Nanobody variants against a Bdellovibrionota carboxypeptidase regulatory-like domain-containing protein

The target is the carboxypeptidase regulatory-like domain-containing protein from Bdellovibrionota, possibly only one domain of it. The binder is a nanobody, and residues in both chains are numbered sequentially as shown.

Target sequence: MKFVLFLLLFTLGAHASDSTIEGKVSIPADCSKKAMVWLSLDKENYKERLLLMHTEVPQGGTYRFYVKPGNYQVRASDESGCEFMKRVQVKGPQIENIQLVKK

Starting binder sequence: DVQLVESGGGLVQAGGSLRVSCAASGRIFSTAAIGWFRQAPGKEREFVAAILWFFGNTYYADSVKGRFTISRDSAKNTVYLQMNSLKPEDTAVYYCAASTRSVVNLVGRADEYNYWGQGTQVTVSS

Predicted structure:
Amino acid sequence: MKFVLFLLLFTLGAHASDSTIEGKVSIPADCSKKAMVWLSLDKENYKERLLLMHTEVPQGGTYRFYVKPGNYQVRASDESGCEFMKRVQVKGPQIENIQLVKK
Amino acid sequence: DVQLVESGGGLVQAGGSLRVSCAASGRIFSTAAIGWFRQAPGKEREFVAAILWFFGNTYYADSVKGRFTISRDSAKNTVYLQMNSLKPEDTAVYYCAASTRSVVNLVGRADEYNYWGQGTQVTVSS
């Protein structure tokens, strides 16, 4: 039915004012014992807010950022050259586990 | 603490090219962004370009876009500003800056940067 489909597409955004992106950080044994996790809005214009944030997380630890819905970049790196990078669209509470990879 | 040392400034003719360098040392693991700012005599400091250290995204002021290129050599912990098609109005002291703040919102604002180099003079003759 056209009317039912139209109602399903028009959800209220009131519950999307704030959200989270969180997860576990896995660091291989031949990497460092901790990593820096970075988050930024995926913007190209320097006049736009980036919300560039970071937190340090030990191996097996968790991270959490409180953010509005949007398109983000997530990056993790350690001091030994292990890294992770992913673009993420946040629409609600988001789990993004991070597995660093040795390069 | 981050230390920044600029080099490569000098005198160049209009239409010419010059590359300035910013060598970073100290605790650079927590560096969010490196930016270039410039200040001509009697003027306010203005944004030129920035790079997000770990993400690699680059940003340019409208007045230099297409002429200047910011880049990073992570092996040398050095940021470069390649300046092409130089104009007399590009004459300024060029400052390298770093932000280690826990949150950076506007990479073009000088008050986002908590470490600054000494500056290097660029002079473009007509």
């Amino acid at each position: 039915m056209k009317f039912v489909l139209f109602l399903l597409l028009f959800t209220l955004g009131a519950h999307a004012s704030d959200s989270t992106i969180e997860g576990k950080v896995s660091i291989p044994a031949d990497c460092s014992k901790k990593a820096m996790v970075w988050l930024s809005l995926d913007k190209e214009n320097y006049k736009e807010r980036l919300l560039l944030m970071h937190t340090e997380v030990p191996q097996g630890g968790t991270y959490r950022f409180y953010v509005k819905p949007g398109n983000y970049q997530v990056r993790a790196s350690d001091e030994s050259g292990c890294e992770f990078m992913k673009r993420v669209q946040v629409k609600g509470p988001q789990i993004e586990n991070i597995q660093l990879v040795k390069k | 603490d981050v230390q920044l040392v600029e080099s490569g400034g000098g005198l160049v003719q209009a239409g010419g090219s010059l590359r300035v360098s910013c060598a970073a040392s100290g605790r650079i693991f927590s560096t969010a962004a490196i930016g270039w700012f410039r200040q001509a005599p009697g003027k306010e400091r203005e944004f030129v370009a920035a790079i997000l250290w770990f993400f690699g995204n680059t940003y340019y002021a409208d007045s230099v876009k297409g002429r200047f290129t910011i880049s990073r050599d992570s092996a040398k912990n050095t940021v470069y500003l390649q300046m092409n098609s130089l104009k007399p109005e590009d004459t300024a002291v060029y400052y390298c800056a770093a932000s280690t703040r826990s949150v950076v919102n506007l990479v073009g604002r000088a008050d986002e940067y908590n470490y600054w180099g000494q500056g290097t003079q660029v002079t473009v003759s007509s």

Structures and outcomes alike were computed, not measured: each verdict on binding was drawn from the interface of a predicted structure.

1. With leucine in place of Ser102, the predicted affinity of the binder for the target fell sharply, and the starting design remained the incumbent. Ser102, in CDR3, had made only light contact with the target's Leu52, Met53 and His54. The edited complex was not modelled confidently enough to read new contacts. The larger, greasy side chain may have fitted poorly, but the old contacts alone do not explain so large a drop.

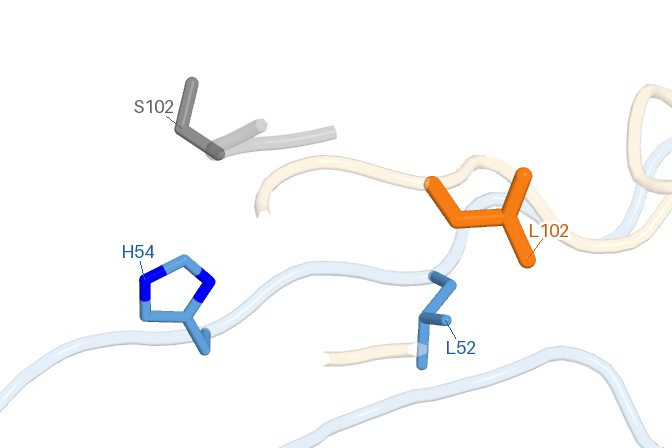
Close-up of leucine in place of Ser102, laid onto the earlier design's pose, with the old side chain gray, the new one orange and target residues Leu52 and His54 blue. Dashes in these pictures mark polar contacts in a single prediction; the text counts only contacts that most of the models share.

2. The model suggested that leucine in place of Phe29, together with serine in place of Gly108, left affinity for the target lower than before; the incumbent stayed. Phe29, in CDR1, had lain against the target's Met36, Ser77, Asp78 and Glu79, while Gly108, in CDR3, only brushed Tyr46. No reliable new contacts could be read. Losing the aromatic ring at 29 may have hurt, but the two edits were not separated.

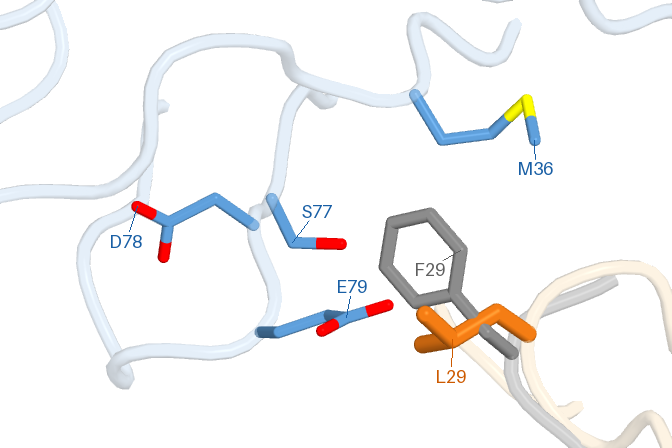
Close-up of leucine in place of Phe29, with target residues Met36, Ser77, Asp78 and Glu79.

3. In the variant with asparagine in place of Tyr59 and proline in place of Ser102, predicted recognition of the target was far poorer than in the incumbent, which was kept. The side chain of Tyr59, in CDR2, had hydrogen-bonded to the backbone of the target's Lys43 and covered Glu44, Asn45, Tyr46 and Leu50. The variant's own contacts were too uncertain to use. Asparagine is small and polar, so it probably could not replace that aromatic cover, though proline at 102 may have contributed.

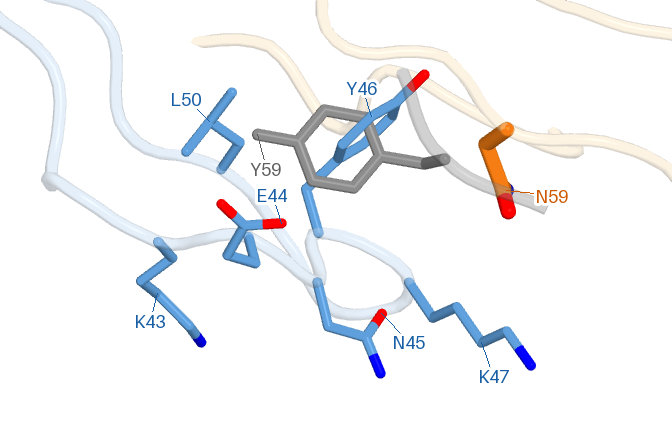
Close-up of asparagine in place of Tyr59, with target residues Lys43, Glu44, Asn45, Tyr46, Lys47 and Leu50.

4. Against the incumbent, leucine in place of Phe54 plus methionine in place of Tyr59 was predicted to leave a poorer binder, so neither edit was carried forward. Phe54, in CDR2, had rested on the target's Trp38 and Ser77, with its backbone hydrogen-bonded to Arg75; Tyr59 had its contacts around Tyr46. Again the new pose was unreliable. Both edits removed an aromatic ring, a plausible shared weakness, but the loss cannot be assigned to either one.

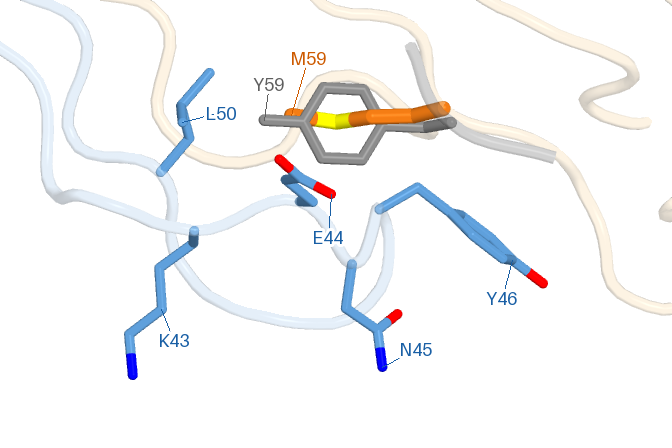
Close-up of methionine in place of Tyr59, with target residues Lys43, Glu44, Asn45, Tyr46 and Leu50.

5. With serine in place of Leu52 and threonine in place of Gly108, the binder's predicted affinity for the target fell by a wide margin, and the incumbent stood. The binder's Leu52, in CDR2, had sat against the target's Leu50, a purely nonpolar pairing; Gly108 touched Tyr46 only lightly. New contacts could not be read with confidence. A short, polar serine is a poor partner for leucine, which may account for part of the loss.

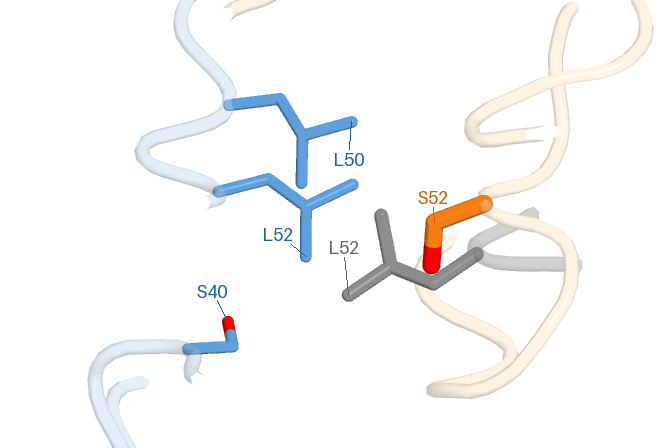
Close-up of serine in place of the binder's Leu52, with target residues Ser40, Leu50 and Leu52.

6. The model suggested that phenylalanine in place of Tyr59, with isoleucine in place of Val107, left affinity for the target higher than before, and this variant became the incumbent. Phe59 gave up the side-chain hydrogen bond to the backbone of Lys43, but still covered Glu44, Asn45, Tyr46 and Leu50 and now rested on Lys43 too. Ile107, in CDR3, kept Val107's contacts with Tyr46 and Leu50. Nonpolar surface seems to suit this patch, though the two edits share the credit.

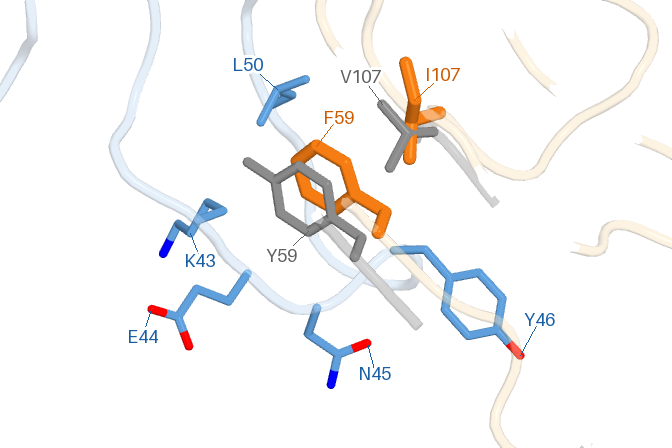
Close-up of phenylalanine in place of Tyr59 and isoleucine in place of Val107, with target residues Lys43, Glu44, Asn45, Tyr46 and Leu50.

7. In the variant with aspartate in place of Asn105, predicted recognition of the target was improved over the incumbent, and the edit was carried forward. Asn105, in CDR3, had hydrogen-bonded to the target's Arg49 and paired backbone to backbone with Leu50. Asp105 kept the backbone pairing and formed a salt bridge with Arg49. A negative charge facing a positive one is the likely reason. Elsewhere, Phe55 gained contact with Met85, and Asn57 a hydrogen bond to Asp42.

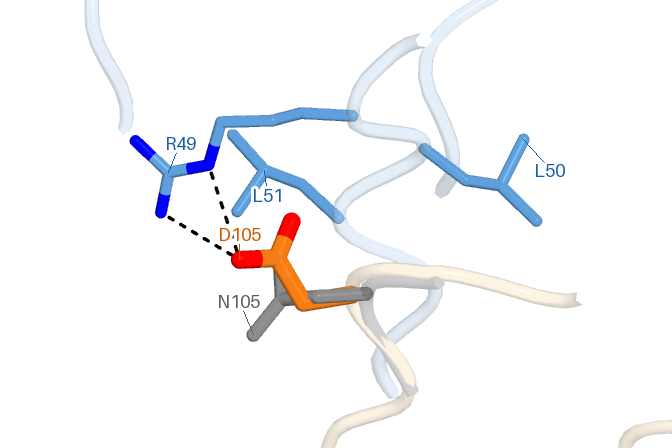
Close-up of aspartate in place of Asn105, with target residues Arg49, Leu50 and Leu51.

8. Against the incumbent, serine in place of Phe54 plus glutamate in place of Asp105 was predicted to leave a poorer binder, and the incumbent held. Ser54 still touched Trp38 and kept the backbone hydrogen bond to Arg75, but lost the side-chain contact with Arg75. Glu105 retained both the salt bridge with Arg49 and the backbone pairing with Leu50. Lost nonpolar surface at 54 is therefore a reasonable suspect, though the longer acid at 105 was not tested alone.

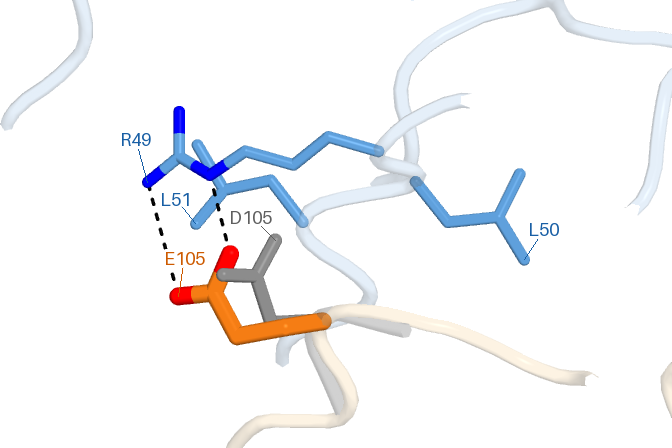
Close-up of glutamate in place of Asp105, with target residues Arg49, Leu50 and Leu51.

9. With leucine in place of Arg101, the predicted affinity of the binder for the target dropped steeply, and the incumbent was unchanged. Arg101, in CDR3, had met the target through its backbone, with a hydrogen bond to His54. The variant gave no dependable pose. Since the recorded bond did not involve the arginine side chain, the contacts do not explain why replacing that side chain cost so much.

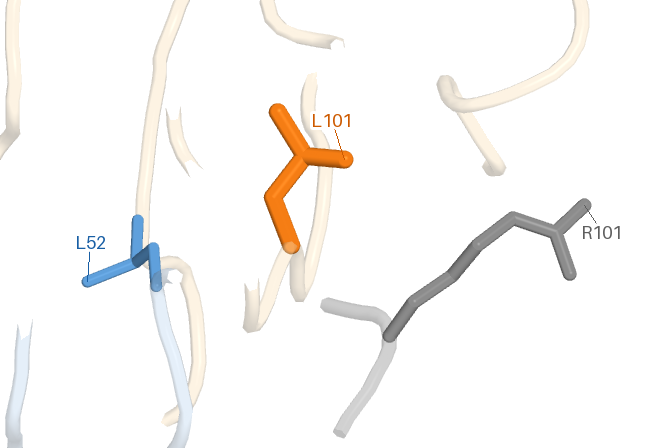
Close-up of leucine in place of Arg101, laid onto the earlier design's pose, with target residue Leu52.

10. The model suggested that aspartate in place of Asn57, with phenylalanine in place of Leu106, left affinity for the target about where it was, so the incumbent was retained. Asn57, in CDR2, had hydrogen-bonded to Asp42 and Gln73; Asp57 exchanged these for a salt bridge with Arg75. In CDR3, Phe106 reached Glu48 as well as Arg49, the only residue Leu106 had covered. Phe54 lost its backbone hydrogen bond to Arg75. Gains and losses may simply have offset each other.

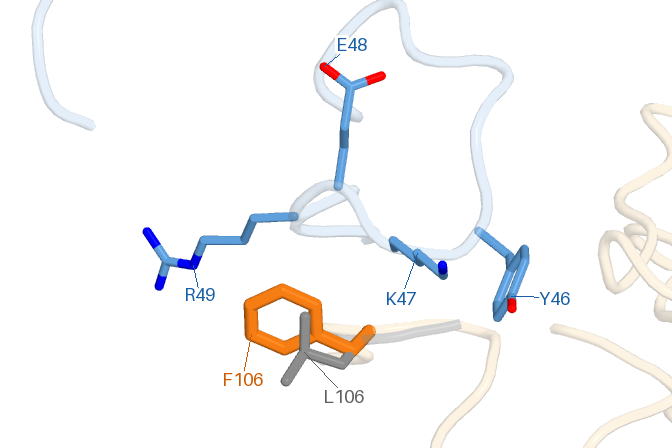
Close-up of phenylalanine in place of Leu106, with target residues Tyr46, Lys47, Glu48 and Arg49.

11. In the variant with aspartate in place of Asn57 and aspartate in place of Leu106, predicted recognition of the target was much poorer than in the incumbent, which stayed. Asp57 again bridged to Arg75 at the cost of the bonds to Asp42 and Gln73. Asp106 lost Leu106's hold on Arg49 and only grazed Tyr46 and Leu50. Because the same edit at 57 had come out level beside Phe106, the small, charged side chain at 106 is the likelier problem.

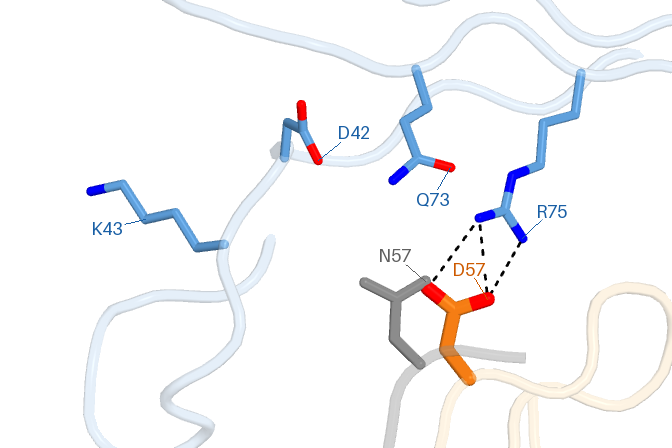
Close-up of aspartate in place of Asn57, with target residues Asp42, Lys43, Gln73 and Arg75.

12. Against the incumbent, aspartate in place of Asn57 plus isoleucine in place of Asp105 was predicted to leave a far poorer binder, and neither edit was kept. Ile105 preserved the backbone pairing with Leu50 but lost both the salt bridge and the side-chain contact with Arg49. Asp57 formed its usual bridge to Arg75. An uncharged side chain cannot answer Arg49's positive charge, which probably weighed heavily here.

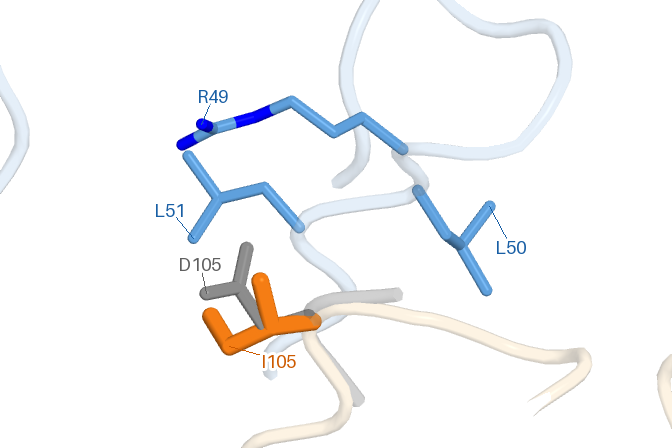
Close-up of isoleucine in place of Asp105, with target residues Arg49, Leu50 and Leu51.

13. With tyrosine in place of Phe55 and isoleucine in place of Asp105, the binder's predicted affinity for the target fell heavily, leaving the incumbent in place. Phe55, in CDR2, had filled a broad patch including Trp38, Leu39, Leu52, Val74 and Met85. Tyr55 gained side-chain hydrogen bonds to the backbone of Trp38, Ser40 and Gln73, but lost Leu39, Val74 and Met85. Ile105 still touched Arg49 without the salt bridge. That missing charge pair is a likely contributor; the share due to Tyr55 is unclear.

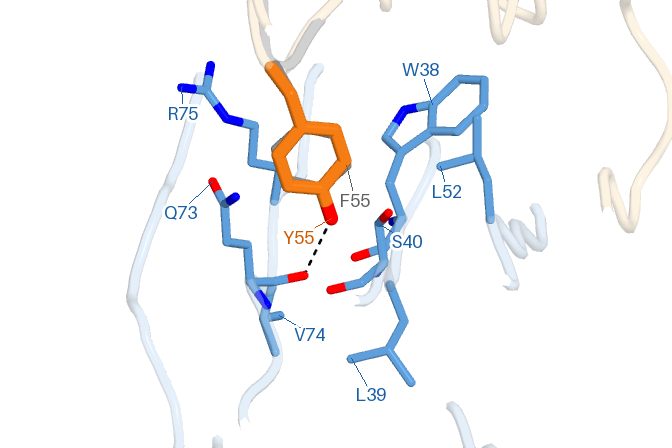
Close-up of tyrosine in place of Phe55, with target residues Trp38, Leu39, Ser40, Leu52, Gln73, Val74 and Arg75.

14. The model suggested that glutamine in place of Phe29, with histidine in place of Gly108, left affinity for the target far lower than before; the incumbent stayed. Gln29 kept only Glu79, which it touched and hydrogen-bonded, and lost Ala35, Met36, Ser77 and Asp78. His108 gained contact with Tyr46 and a side-chain hydrogen bond to its backbone. That gain did not rescue the variant, perhaps because polar glutamine could not replace the ring's nonpolar cover.

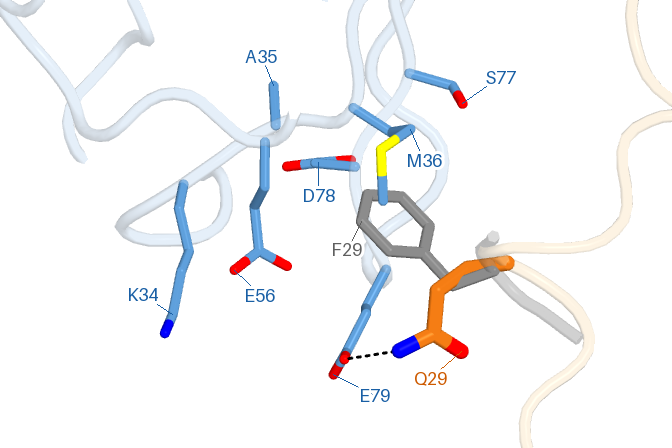
Close-up of glutamine in place of Phe29, with target residues Lys34, Ala35, Met36, Glu56, Ser77, Asp78 and Glu79.

15. In the variant with tyrosine in place of Ser30, predicted recognition of the target was about equal to that of the incumbent, which was therefore kept. Ser30, in CDR1, had only skimmed Met36, Trp38 and His54. Tyr30 settled against Met36 and hydrogen-bonded to Glu56, but Phe29 lost Ser77 and Asn57 lost its bond to Asp42. The new contacts may have been balanced by those losses.

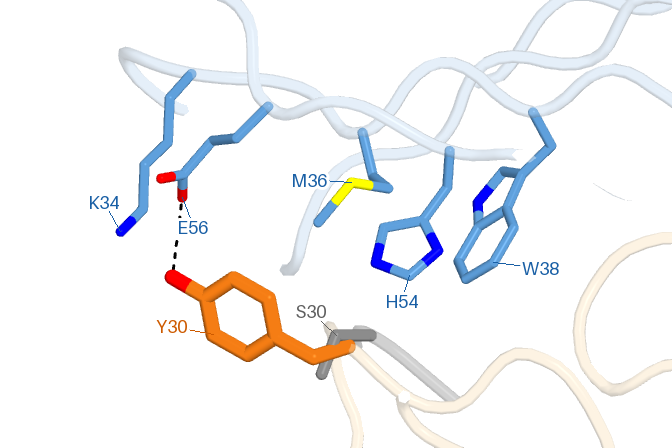
Close-up of tyrosine in place of Ser30, with target residues Lys34, Met36, Trp38, His54 and Glu56.

16. Against the incumbent, tyrosine in place of Phe29 was predicted to leave a poorer binder, and the edit was dropped. Tyr29 gained a hydrogen bond to Glu56 and kept Met36, Asp78 and Glu79, but lost Ala35 and Ser77. Phe55 also lost Met85, and Asn57 its bond to Asp42. Tested alone, this edit suggests that the added hydroxyl did not repay the lost contacts.

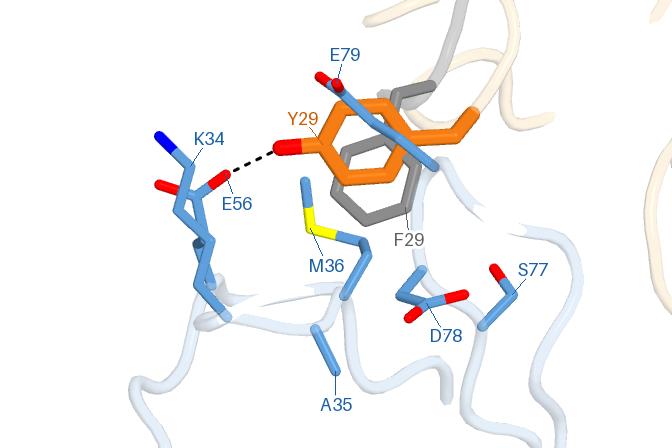
Close-up of tyrosine in place of Phe29, with target residues Lys34, Ala35, Met36, Glu56, Ser77, Asp78 and Glu79.

17. With leucine in place of Arg101 and phenylalanine in place of Leu106, the predicted affinity of the binder for the target rose, and the variant became the incumbent. Leu101 lost the backbone hydrogen bond to His54, whereas Phe106 spread over Lys47, Glu48 and Arg49. The larger aromatic surface at 106 may have helped. Why Leu101 was acceptable here, after failing alone, is not explained by the contacts.

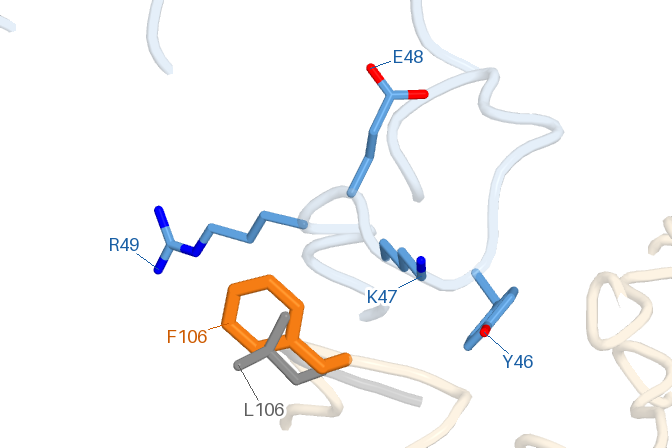
Close-up of phenylalanine in place of Leu106, with target residues Tyr46, Lys47, Glu48 and Arg49.

18. The model suggested that leucine in place of Phe55, with glycine in place of Asn57, left affinity for the target far lower than before, and the incumbent remained. Leu55 held Trp38, Gln73 and Arg75 but lost Leu39, Leu52, Val74 and Met85. Gly57, having no side chain to offer, lost the hydrogen bond to Gln73. Both losses plausibly mattered, and they cannot be separated.

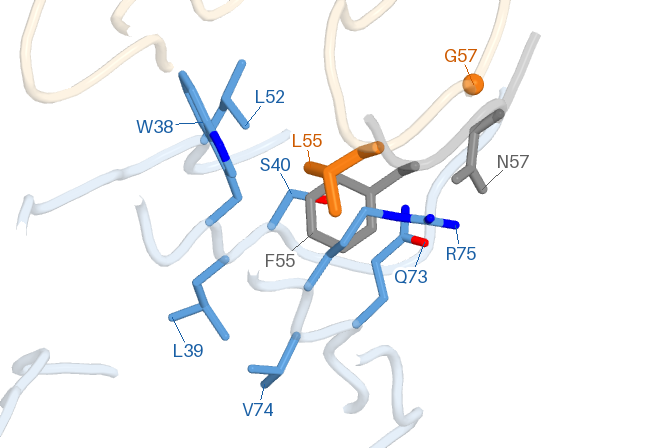
Close-up of leucine in place of Phe55 and glycine in place of Asn57, with target residues Trp38, Leu39, Ser40, Leu52, Gln73, Val74 and Arg75.

19. In the variant with isoleucine in place of Phe55 and leucine in place of Val104, predicted recognition of the target was far poorer than in the incumbent, which was not replaced. Ile55 touched only Trp38 and Arg75, adding a backbone hydrogen bond to Arg75 as Phe54 lost its own. Leu104, in CDR3, still covered the target's Leu52 but lost the backbone pairing with Leu51. The smaller, non-aromatic side chain at 55 probably left much of its patch uncovered.

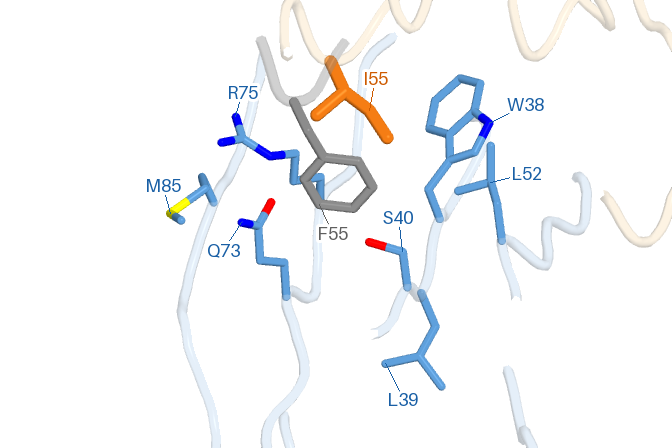
Close-up of isoleucine in place of Phe55, with target residues Trp38, Leu39, Ser40, Leu52, Gln73, Arg75 and Met85.

The overall best was the variant from paragraph 17, predicted to be far better than the start. It carried Phe59, Leu101, Asp105, Phe106 and Ile107, and its interface was modelled with moderate confidence.

Final binder sequence: DVQLVESGGGLVQAGGSLRVSCAASGRIFSTAAIGWFRQAPGKEREFVAAILWFFGNTFYADSVKGRFTISRDSAKNTVYLQMNSLKPEDTAVYYCAASTLSVVDFIGRADEYNYWGQGTQVTVSS

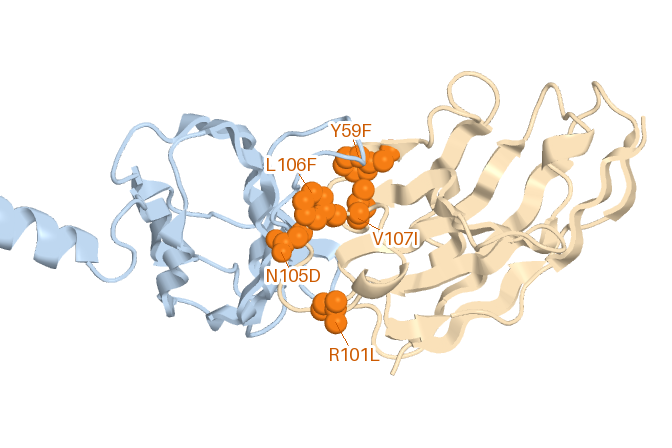
The whole final complex, with the target pale blue, the binder pale orange and the side chains that differ from the start shown as orange spheres.

For this target, the predictions favored a nonpolar, largely aromatic binder surface with one well-placed negative charge. Phe55 appeared central, covering the patch from Trp38 to Met85; tyrosine, leucine and isoleucine there all accompanied large losses, though always beside another edit. Phe29 was also favored: tyrosine alone was worse, and leucine and glutamine did poorly in pairs. At 59, phenylalanine served well beside Ile107, while asparagine and methionine appeared in losing pairs. Keeping Phe54 and the binder's Leu52 was the safer course, although neither was tested alone.

Position 105 favored aspartate opposite Arg49. Isoleucine there accompanied two large losses, and glutamate, despite keeping the salt bridge, showed no advantage. Position 106 favored a broad aromatic side chain over Lys47, Glu48 and Arg49, and aspartate there looked like a poor choice. Asn57 was best kept for its bond to Gln73; its bond to Asp42 seemed dispensable, since the final design lacked it.

The predictions advised against leucine at 102, and against changing Gly108, although every edit at 108 had a partner. Leucine at 101 was favored only alongside Phe106. Tyrosine at 30 was tolerated without benefit. More generally, an added hydrogen bond did not reliably make up for lost nonpolar contact.